The starting design was an antibody Fv set against a Ner winged helix-turn-helix DNA-binding domain-containing protein.

Target sequence: MTRKEDPRADWHPEIIKAEIHKRGLSFRALSIQAGYSKDSLKSVLRTPCKPYQQIVADALGVAPETIWPSRYQTESYIQKAS

Starting design: VH: QVQLVQSGAEVKKPGSSVKVSCKASGGSSNLGEISWVRQAPGQGLEWMGWIRPKEGKTNYAQKFQGRVIITADESSNTAYMELNSLKSEDTAVYYCAKVGYNFPPLEGYYKQELKIIWGQGTMVTVSS VL: DIVLTQTPLSLPVSLGDQASISCRSSQSLLDDDGETYLHWYLQKPGQSPKLLIYKVSNRASGVPDRFSGSGSGTDFTLKISRVEAEDLGVYFCSQWDGDDEATFGAGTKLELK

Folding the sequences together gives this model.
Amino acid sequence: MTRKEDPRADWHPEIIKAEIHKRGLSFRALSIQAGYSKDSLKSVLRTPCKPYQQIVADALGVAPETIWPSRYQTESYIQKAS
Amino acid sequence: QVQLVQSGAEVKKPGSSVKVSCKASGGSSNLGEISWVRQAPGQGLEWMGWIRPKEGKTNYAQKFQGRVIITADESSNTAYMELNSLKSEDTAVYYCAKVGYNFPPLEGYYKQELKIIWGQGTMVTVSS
Amino acid sequence: DIVLTQTPLSLPVSLGDQASISCRSSQSLLDDDGETYLHWYLQKPGQSPKLLIYKVSNRASGVPDRFSGSGSGTDFTLKISRVEAEDLGVYFCSQWDGDDEATFGAGTKLELK
Repeated sequence: MTRKEDPRADWHPEIIKAEIHKRGLSFRALSIQAGYSKDSLKSVLRTPCKPYQQIVADALGVAPETIWPSRYQTESYIQKAS
Repeated sequence: QVQLVQSGAEVKKPGSSVKVSCKASGGSSNLGEISWVRQAPGQGLEWMGWIRPKEGKTNYAQKFQGRVIITADESSNTAYMELNSLKSEDTAVYYCAKVGYNFPPLEGYYKQELKIIWGQGTMVTVSS
Repeated sequence: DIVLTQTPLSLPVSLGDQASISCRSSQSLLDDDGETYLHWYLQKPGQSPKLLIYKVSNRASGVPDRFSGSGSGTDFTLKISRVEAEDLGVYFCSQWDGDDEATFGAGTKLELK
């Protein structure tokens, strides 16, 4: 189980890093395999980027909405933008 | 399996240019970052540059800066290397190569396997 | 700039011998992620290079266990425990993390004496 127990809260960056590392993965290898520079995917720890978030989420075996609920809020019901 | 297939051998005169193609085929792999490496007869491997199409970026070895142009066409999964102002010293086999990773599962986690895929090489002969 | 120096440049052997090839870097290859991106290839005549060992000591898929790699920092070694005829060719080391420029050693020709 992750340390993110509130489903409305994004995972802490250090939790995301730990989940990647404990699976034997790395942001560098994932970035290179996706066709980006060696540290590109690390940027999602601070900056929204849905394509990068999907790659990281797939590697963790969870939906990206689980990791970053705040980045995937339903705009039509909440009337929020980006 | 992903393969890199290059264009055929070329014979060129000094002062001319050559453009070698490198097509990625054999699956769903995107082109990714492609490097170009050459090997003169009886010599070692010499890195020339790379292209990363997803970011629209290139990087060239200082020795080739101003003479080499590396491009890509993502729709055809093909990279190109053009070398201008050819000299006899440019006689070599030209390779494209890429780095990738596999992540096979290993008892509750993944093993990171680095892969390096080389094209078959393109002989370019520069003779007067 | 990184320079990789291989020794010897030529290594005559008999089949069944142990072979050892050295690659020395002009600077430490320990990257900021704690990894070392030093690789070994075999190139047979008329063929492109084939990856044998990646990141110092990891055998590529399909590579026999008679090949092993070791080292750290600036000094690296490829060993072949019992040379077979299919092992003859030119061995290169390289430094390549998949993002920056690649650097290659000059090669070591493994040949029958």

Numbering runs sequentially along each chain. Binder residues carry VH or VL, and all others belong to the target. Every structure and binding effect described here was computed, not measured.

The third VH loop lay along the target from R23 to Q33, with VH Y101 and VH F103 covering a nonpolar patch of L25, A29 and I32. The second VH loop met the stretch from A34 to S37. Aspartates supplied the salt bridges: VL D31, VL D32 and VL D33 to R28, and VL D97 and VL D100 to K38. Each mutant was made from, and compared with, the best design so far, called the working design.

## Mutant 1

VH V99T with VH Y101D was predicted to bind far worse and was dropped. No reliable pose emerged. The valine had only grazed I32, whereas the tyrosine had covered A29 and I32, so placing a charge on that nonpolar surface was the likelier problem.

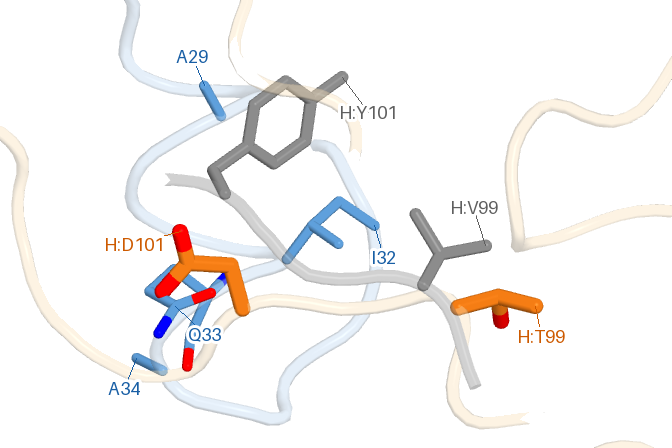
VH Y101D and VH V99T, overlaid on the earlier pose near A29, I32 and Q33, with old side chains gray, new ones orange and target residues blue. Only one of the repeated predictions is pictured each time, with dashes for its possible hydrogen bonds; a bond that most other predictions lack is treated as absent in the text.

## Mutant 2

Pairing VH Y101R with VH F103S also gave far worse predicted binding, with no dependable pose. The two rings had rested against L25, A29, I32 and Q33. A charged arginine and a small serine probably could not replace that broad hydrophobic cover.

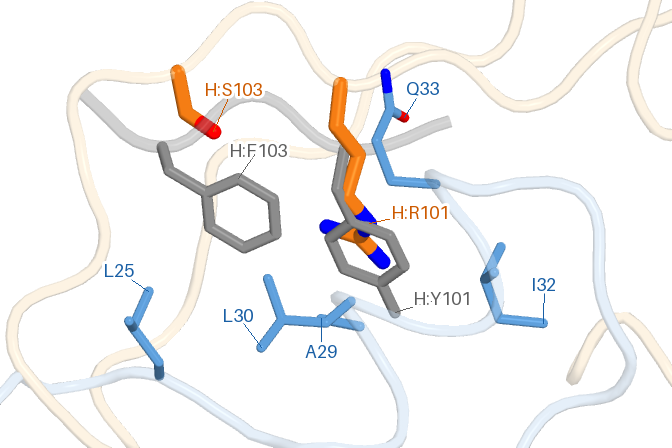
VH Y101R and VH F103S, overlaid on the earlier pose near L25, A29, I32 and Q33.

## Mutant 3

With VH K54M and VL D99Q, the Fv was predicted to bind worse. Methionine stayed against G35 and Y36 but could not donate lysine's hydrogen bond to the A34 backbone. Glutamine reached I32 but gave up aspartate's bond to the K38 backbone. The added packing apparently did not repay those losses.

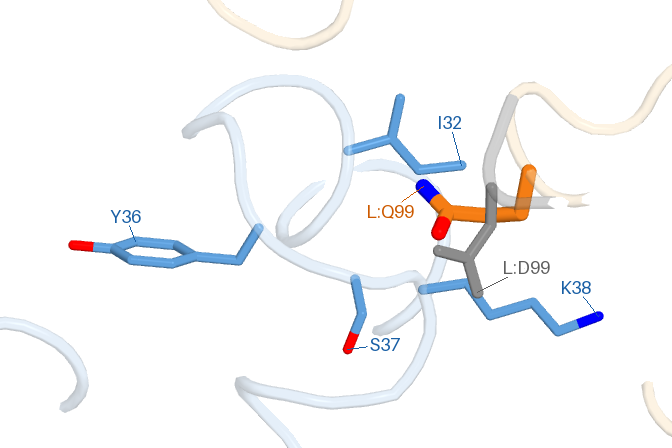
VL D99Q beside I32, S37 and K38.

## Mutant 4

VL D33L and VL D100Q together were predicted to bind much worse, and the complex could not be placed with confidence. The aspartates had paired with R28 and K38 respectively, so neutralizing both presumably weakened the attraction to two basic sites at once.

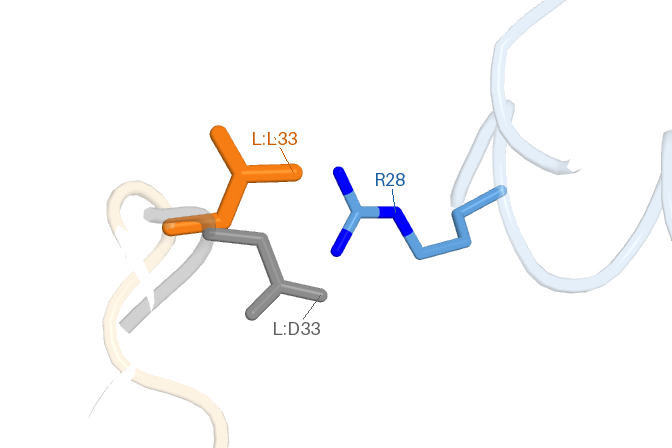
VL D33L near R28, overlaid on the earlier pose.

## Mutant 5

The combination of VH R52I and VH Y101D was predicted to bind far worse, leaving the starting design in place. There was no trustworthy pose to inspect. The arginine had lain against Y36 and S37, but suspicion fell mainly on the aspartate, which this mutant shared with the first.

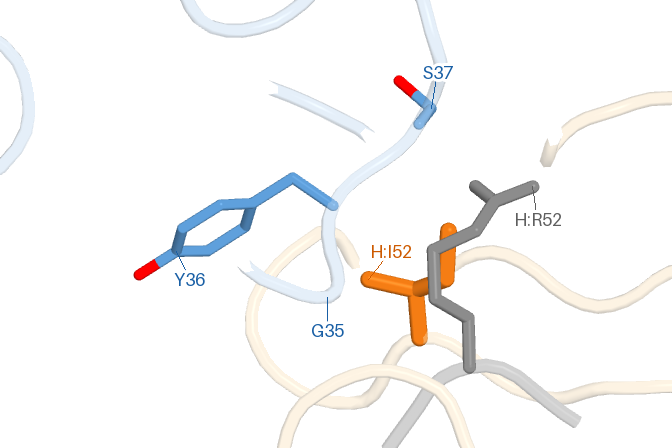
VH R52I with G35, Y36 and S37.

## Mutant 6

VH P105R with VH Q112E was predicted to bind better, and both replacements entered the working design. VH position 105 made no lasting contact before or after. The glutamate kept glutamine's hydrogen bond to S26, added one to its backbone and touched A29, although VL D100 lost its bridge to K38. A carboxylate can accept bonds from both a hydroxyl and a backbone amide, which may explain the gain.

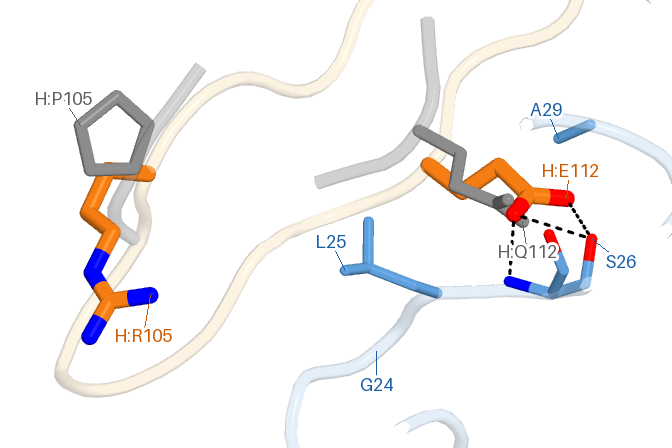
VH Q112E and VH P105R, with L25, S26 and A29.

## Mutant 7

Adding VH E33N and VH Y109L gave better predicted binding, and both were carried forward. Where the glutamate had made no stable contact, asparagine met G35 and hydrogen-bonded to the Y36 backbone. Leucine leaned on R23 as tyrosine had. Nearby contacts shifted, with VH R52 bonding to S37, VH V99 meeting I32 and VH F103 reaching L30. The short amide plausibly suited the target's loop, though it was not tested alone.

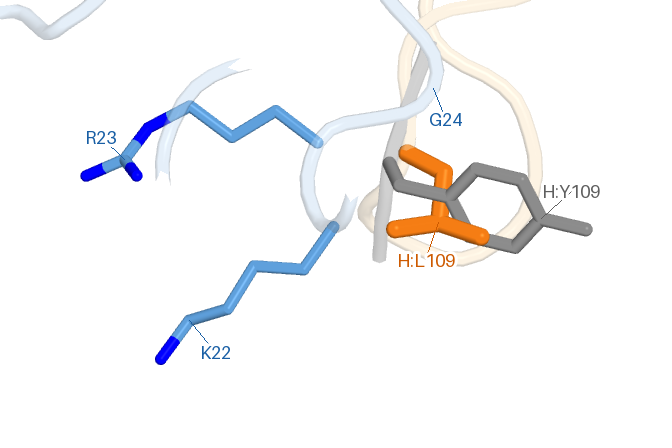
VH Y109L beside K22, R23 and G24.

## Mutant 8

VL D31N with VL G98N was predicted to bind about equally well and was not kept. The first replacement traded a salt bridge to R28 for hydrogen bonds to R28 and K38. The second gained packing on I32 and a bond to the Y36 backbone, just as VH V99 and VH N33 lost those contacts. Gains and losses seemed to cancel.

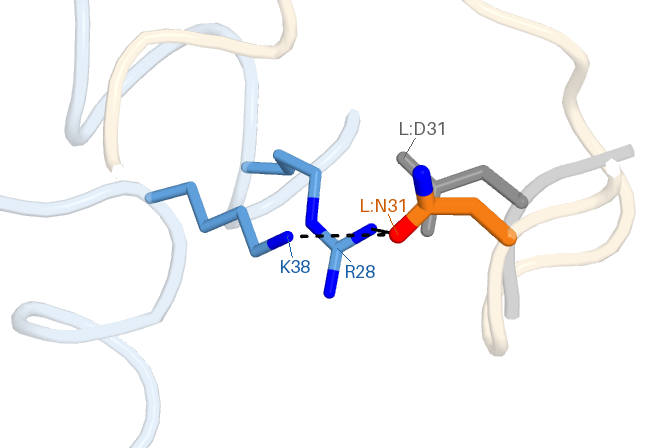
VL D31N with R28 and K38.

## Mutant 9

Predicted binding was essentially unchanged by VH L109G and VH Y110L, so the working design stood. Packing on R23 and L25 faded at these positions, as did a backbone hydrogen bond to R23. Meanwhile VH P104 settled against G24 and L25, and VH E112 bonded to G24 backbone to backbone, perhaps compensating.

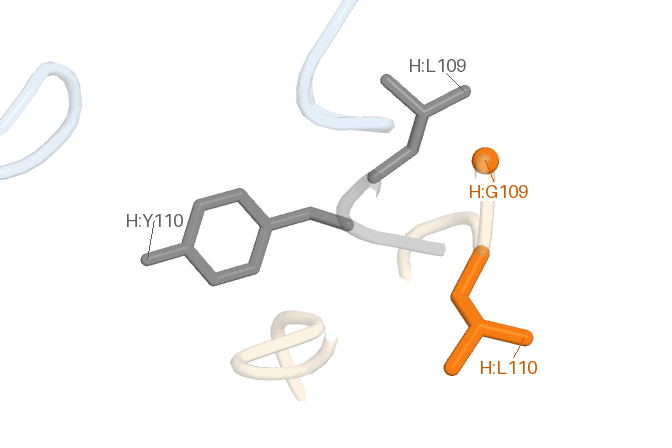
VH Y110L and VH L109G, with the old binder overlaid on the new pose.

## Mutant 10

The mutant carrying VH Y110M and VL D33L was predicted to bind far worse. Methionine retained L25 but let go of R23, while leucine abandoned the R28 salt bridge and only brushed K42. VH E55 also lost its bond to the S37 backbone. Since the previous mutant had tolerated losing the tyrosine, the missing aspartate looked the likelier cause.

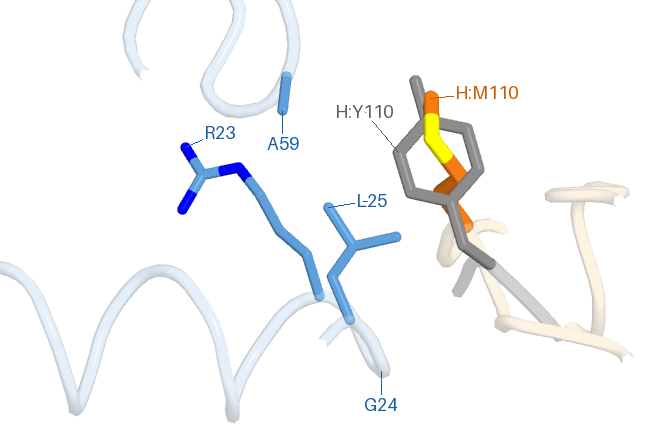
VH Y110M near R23, G24, L25 and A59.

## Mutant 11

VH E55Y plus VH L109E was predicted to bind worse. The original glutamate had hydrogen-bonded to S40 and the S37 backbone; tyrosine bonded to Y36 instead, and VH N33 lost its hold on G35 and Y36. The new glutamate merely skimmed K22 and R23, giving up leucine's packing without forming a salt bridge. Either change could have been costly.

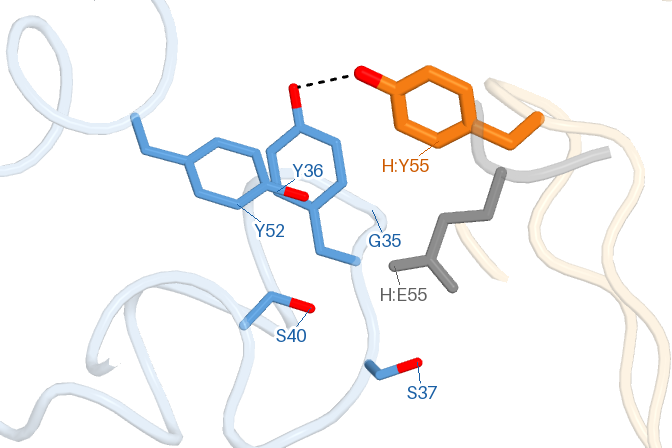
VH E55Y near Y36, S37 and S40.

## Mutant 12

With VH V99L and VH L109M, the Fv was predicted to bind better and became the working design. The contacts did not explain why. Methionine lay against R23 like its predecessor, the new leucine touched I32 less than valine had, and VH R52 lost its bond to S37.

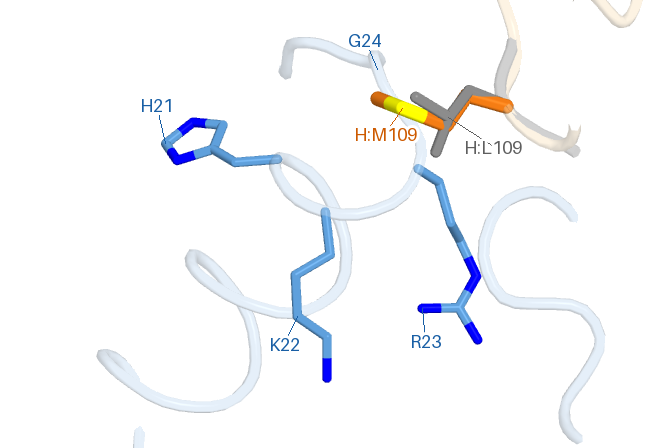
VH L109M beside K22, R23 and G24.

## Mutant 13

VH E112N and VL D99L made predicted binding much worse. The shorter asparagine bonded to the G24 backbone and lost both bonds to S26. Leucine added contact with I32 but lost the bond to the K38 backbone. VL D97 and VL D100 also lost their bridges to K38, though VL D31 gained one. Two polar anchors appeared to have loosened together.

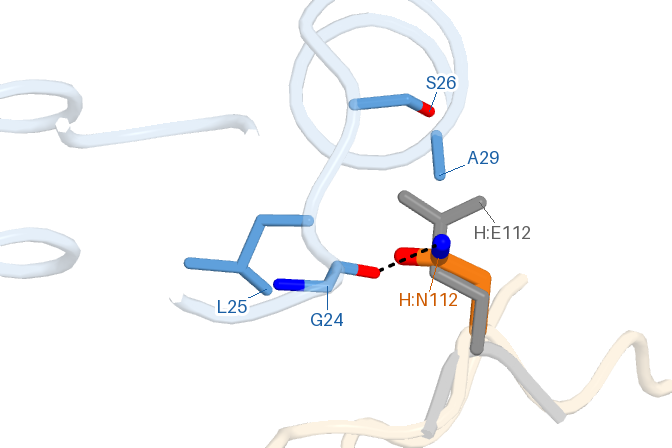
VH E112N with G24, L25, S26 and A29.

## Mutant 14

VH N30I with VH M109G was predicted to bind about the same and was set aside. Isoleucine only grazed Q33, A34 and G35, where asparagine had made no regular contact. Glycine surrendered most of the packing on R23, again suggesting that this contact was dispensable.

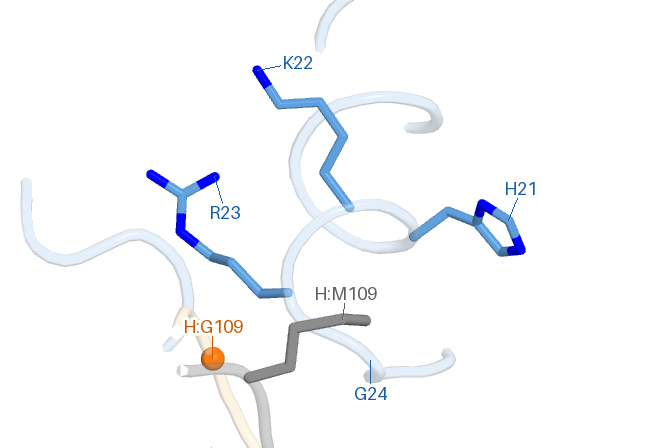
VH M109G beside K22, R23 and G24.

## Mutant 15

For VH S29H with VH L99W, the prediction was far worse binding. VH position 29 stayed out of steady contact. Tryptophan met I32 more fully than leucine had, but VH E55 lost its bond to the S37 backbone. The bulky ring may have disturbed the neighboring loops, though the contacts hardly accounted for so large a drop.

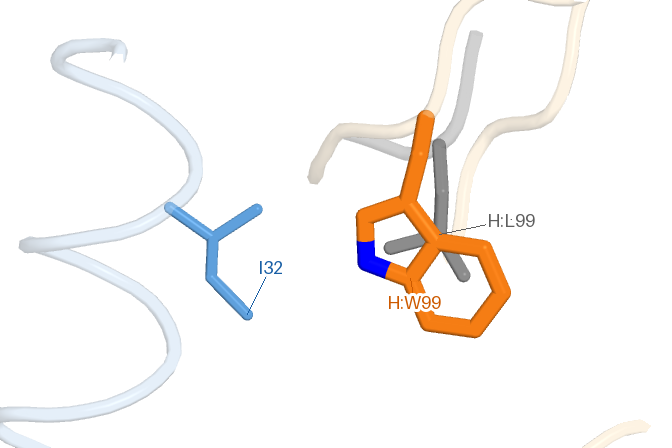
VH L99W beside I32.

## Mutant 16

VH Y101I with VL D97E was predicted to bind far worse. Isoleucine preserved tyrosine's contacts with A29, I32 and Q33, and glutamate preserved the bridge to K38. However, VH E112 lost its packing on L25 and both bonds to S26. Altered side-chain shapes may have shifted the fit elsewhere even while local contacts survived.

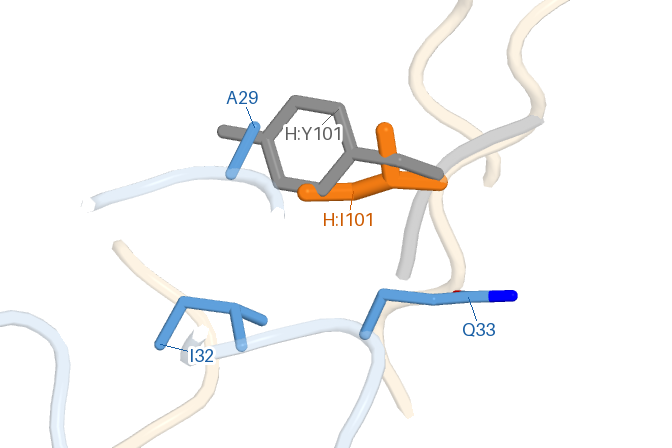
VH Y101I with A29, I32 and Q33.

## The resulting design

Mutant 12 was the best overall and was predicted to bind far better than the start. It carried VH E33N, VH V99L, VH P105R, VH Y109M and VH Q112E, with VL unchanged.

Final design: VH: QVQLVQSGAEVKKPGSSVKVSCKASGGSSNLGNISWVRQAPGQGLEWMGWIRPKEGKTNYAQKFQGRVIITADESSNTAYMELNSLKSEDTAVYYCAKLGYNFPRLEGMYKEELKIIWGQGTMVTVSS VL: DIVLTQTPLSLPVSLGDQASISCRSSQSLLDDDGETYLHWYLQKPGQSPKLLIYKVSNRASGVPDRFSGSGSGTDFTLKISRVEAEDLGVYFCSQWDGDDEATFGAGTKLELK

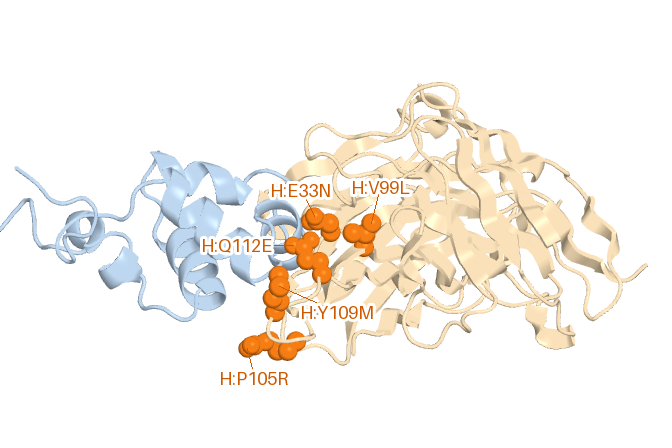
The whole final complex, with the target pale blue, the binder pale orange and side chains that differ from the start as orange spheres.

Because replacements came in pairs, the lessons for single positions were inferences. The predictions favored aromatic rings at VH 101 and VH 103 over the target's nonpolar patch, glutamate at VH 112 to hold S26, and hydrogen-bonding side chains at VH 33, VH 54 and VH 55 along the backbone from A34 to S37. They also favored VL aspartates around R28 and K38, notably at VL 33 and VL 99, although VL 31 tolerated an amide. VH 109 and VH 110 were more forgiving.

The changes to avoid, by these predictions, were charge on the nonpolar patch, bulky rings at VH 55 or VH 99, and hydrophobic replacements for the aspartates facing R28 and K38.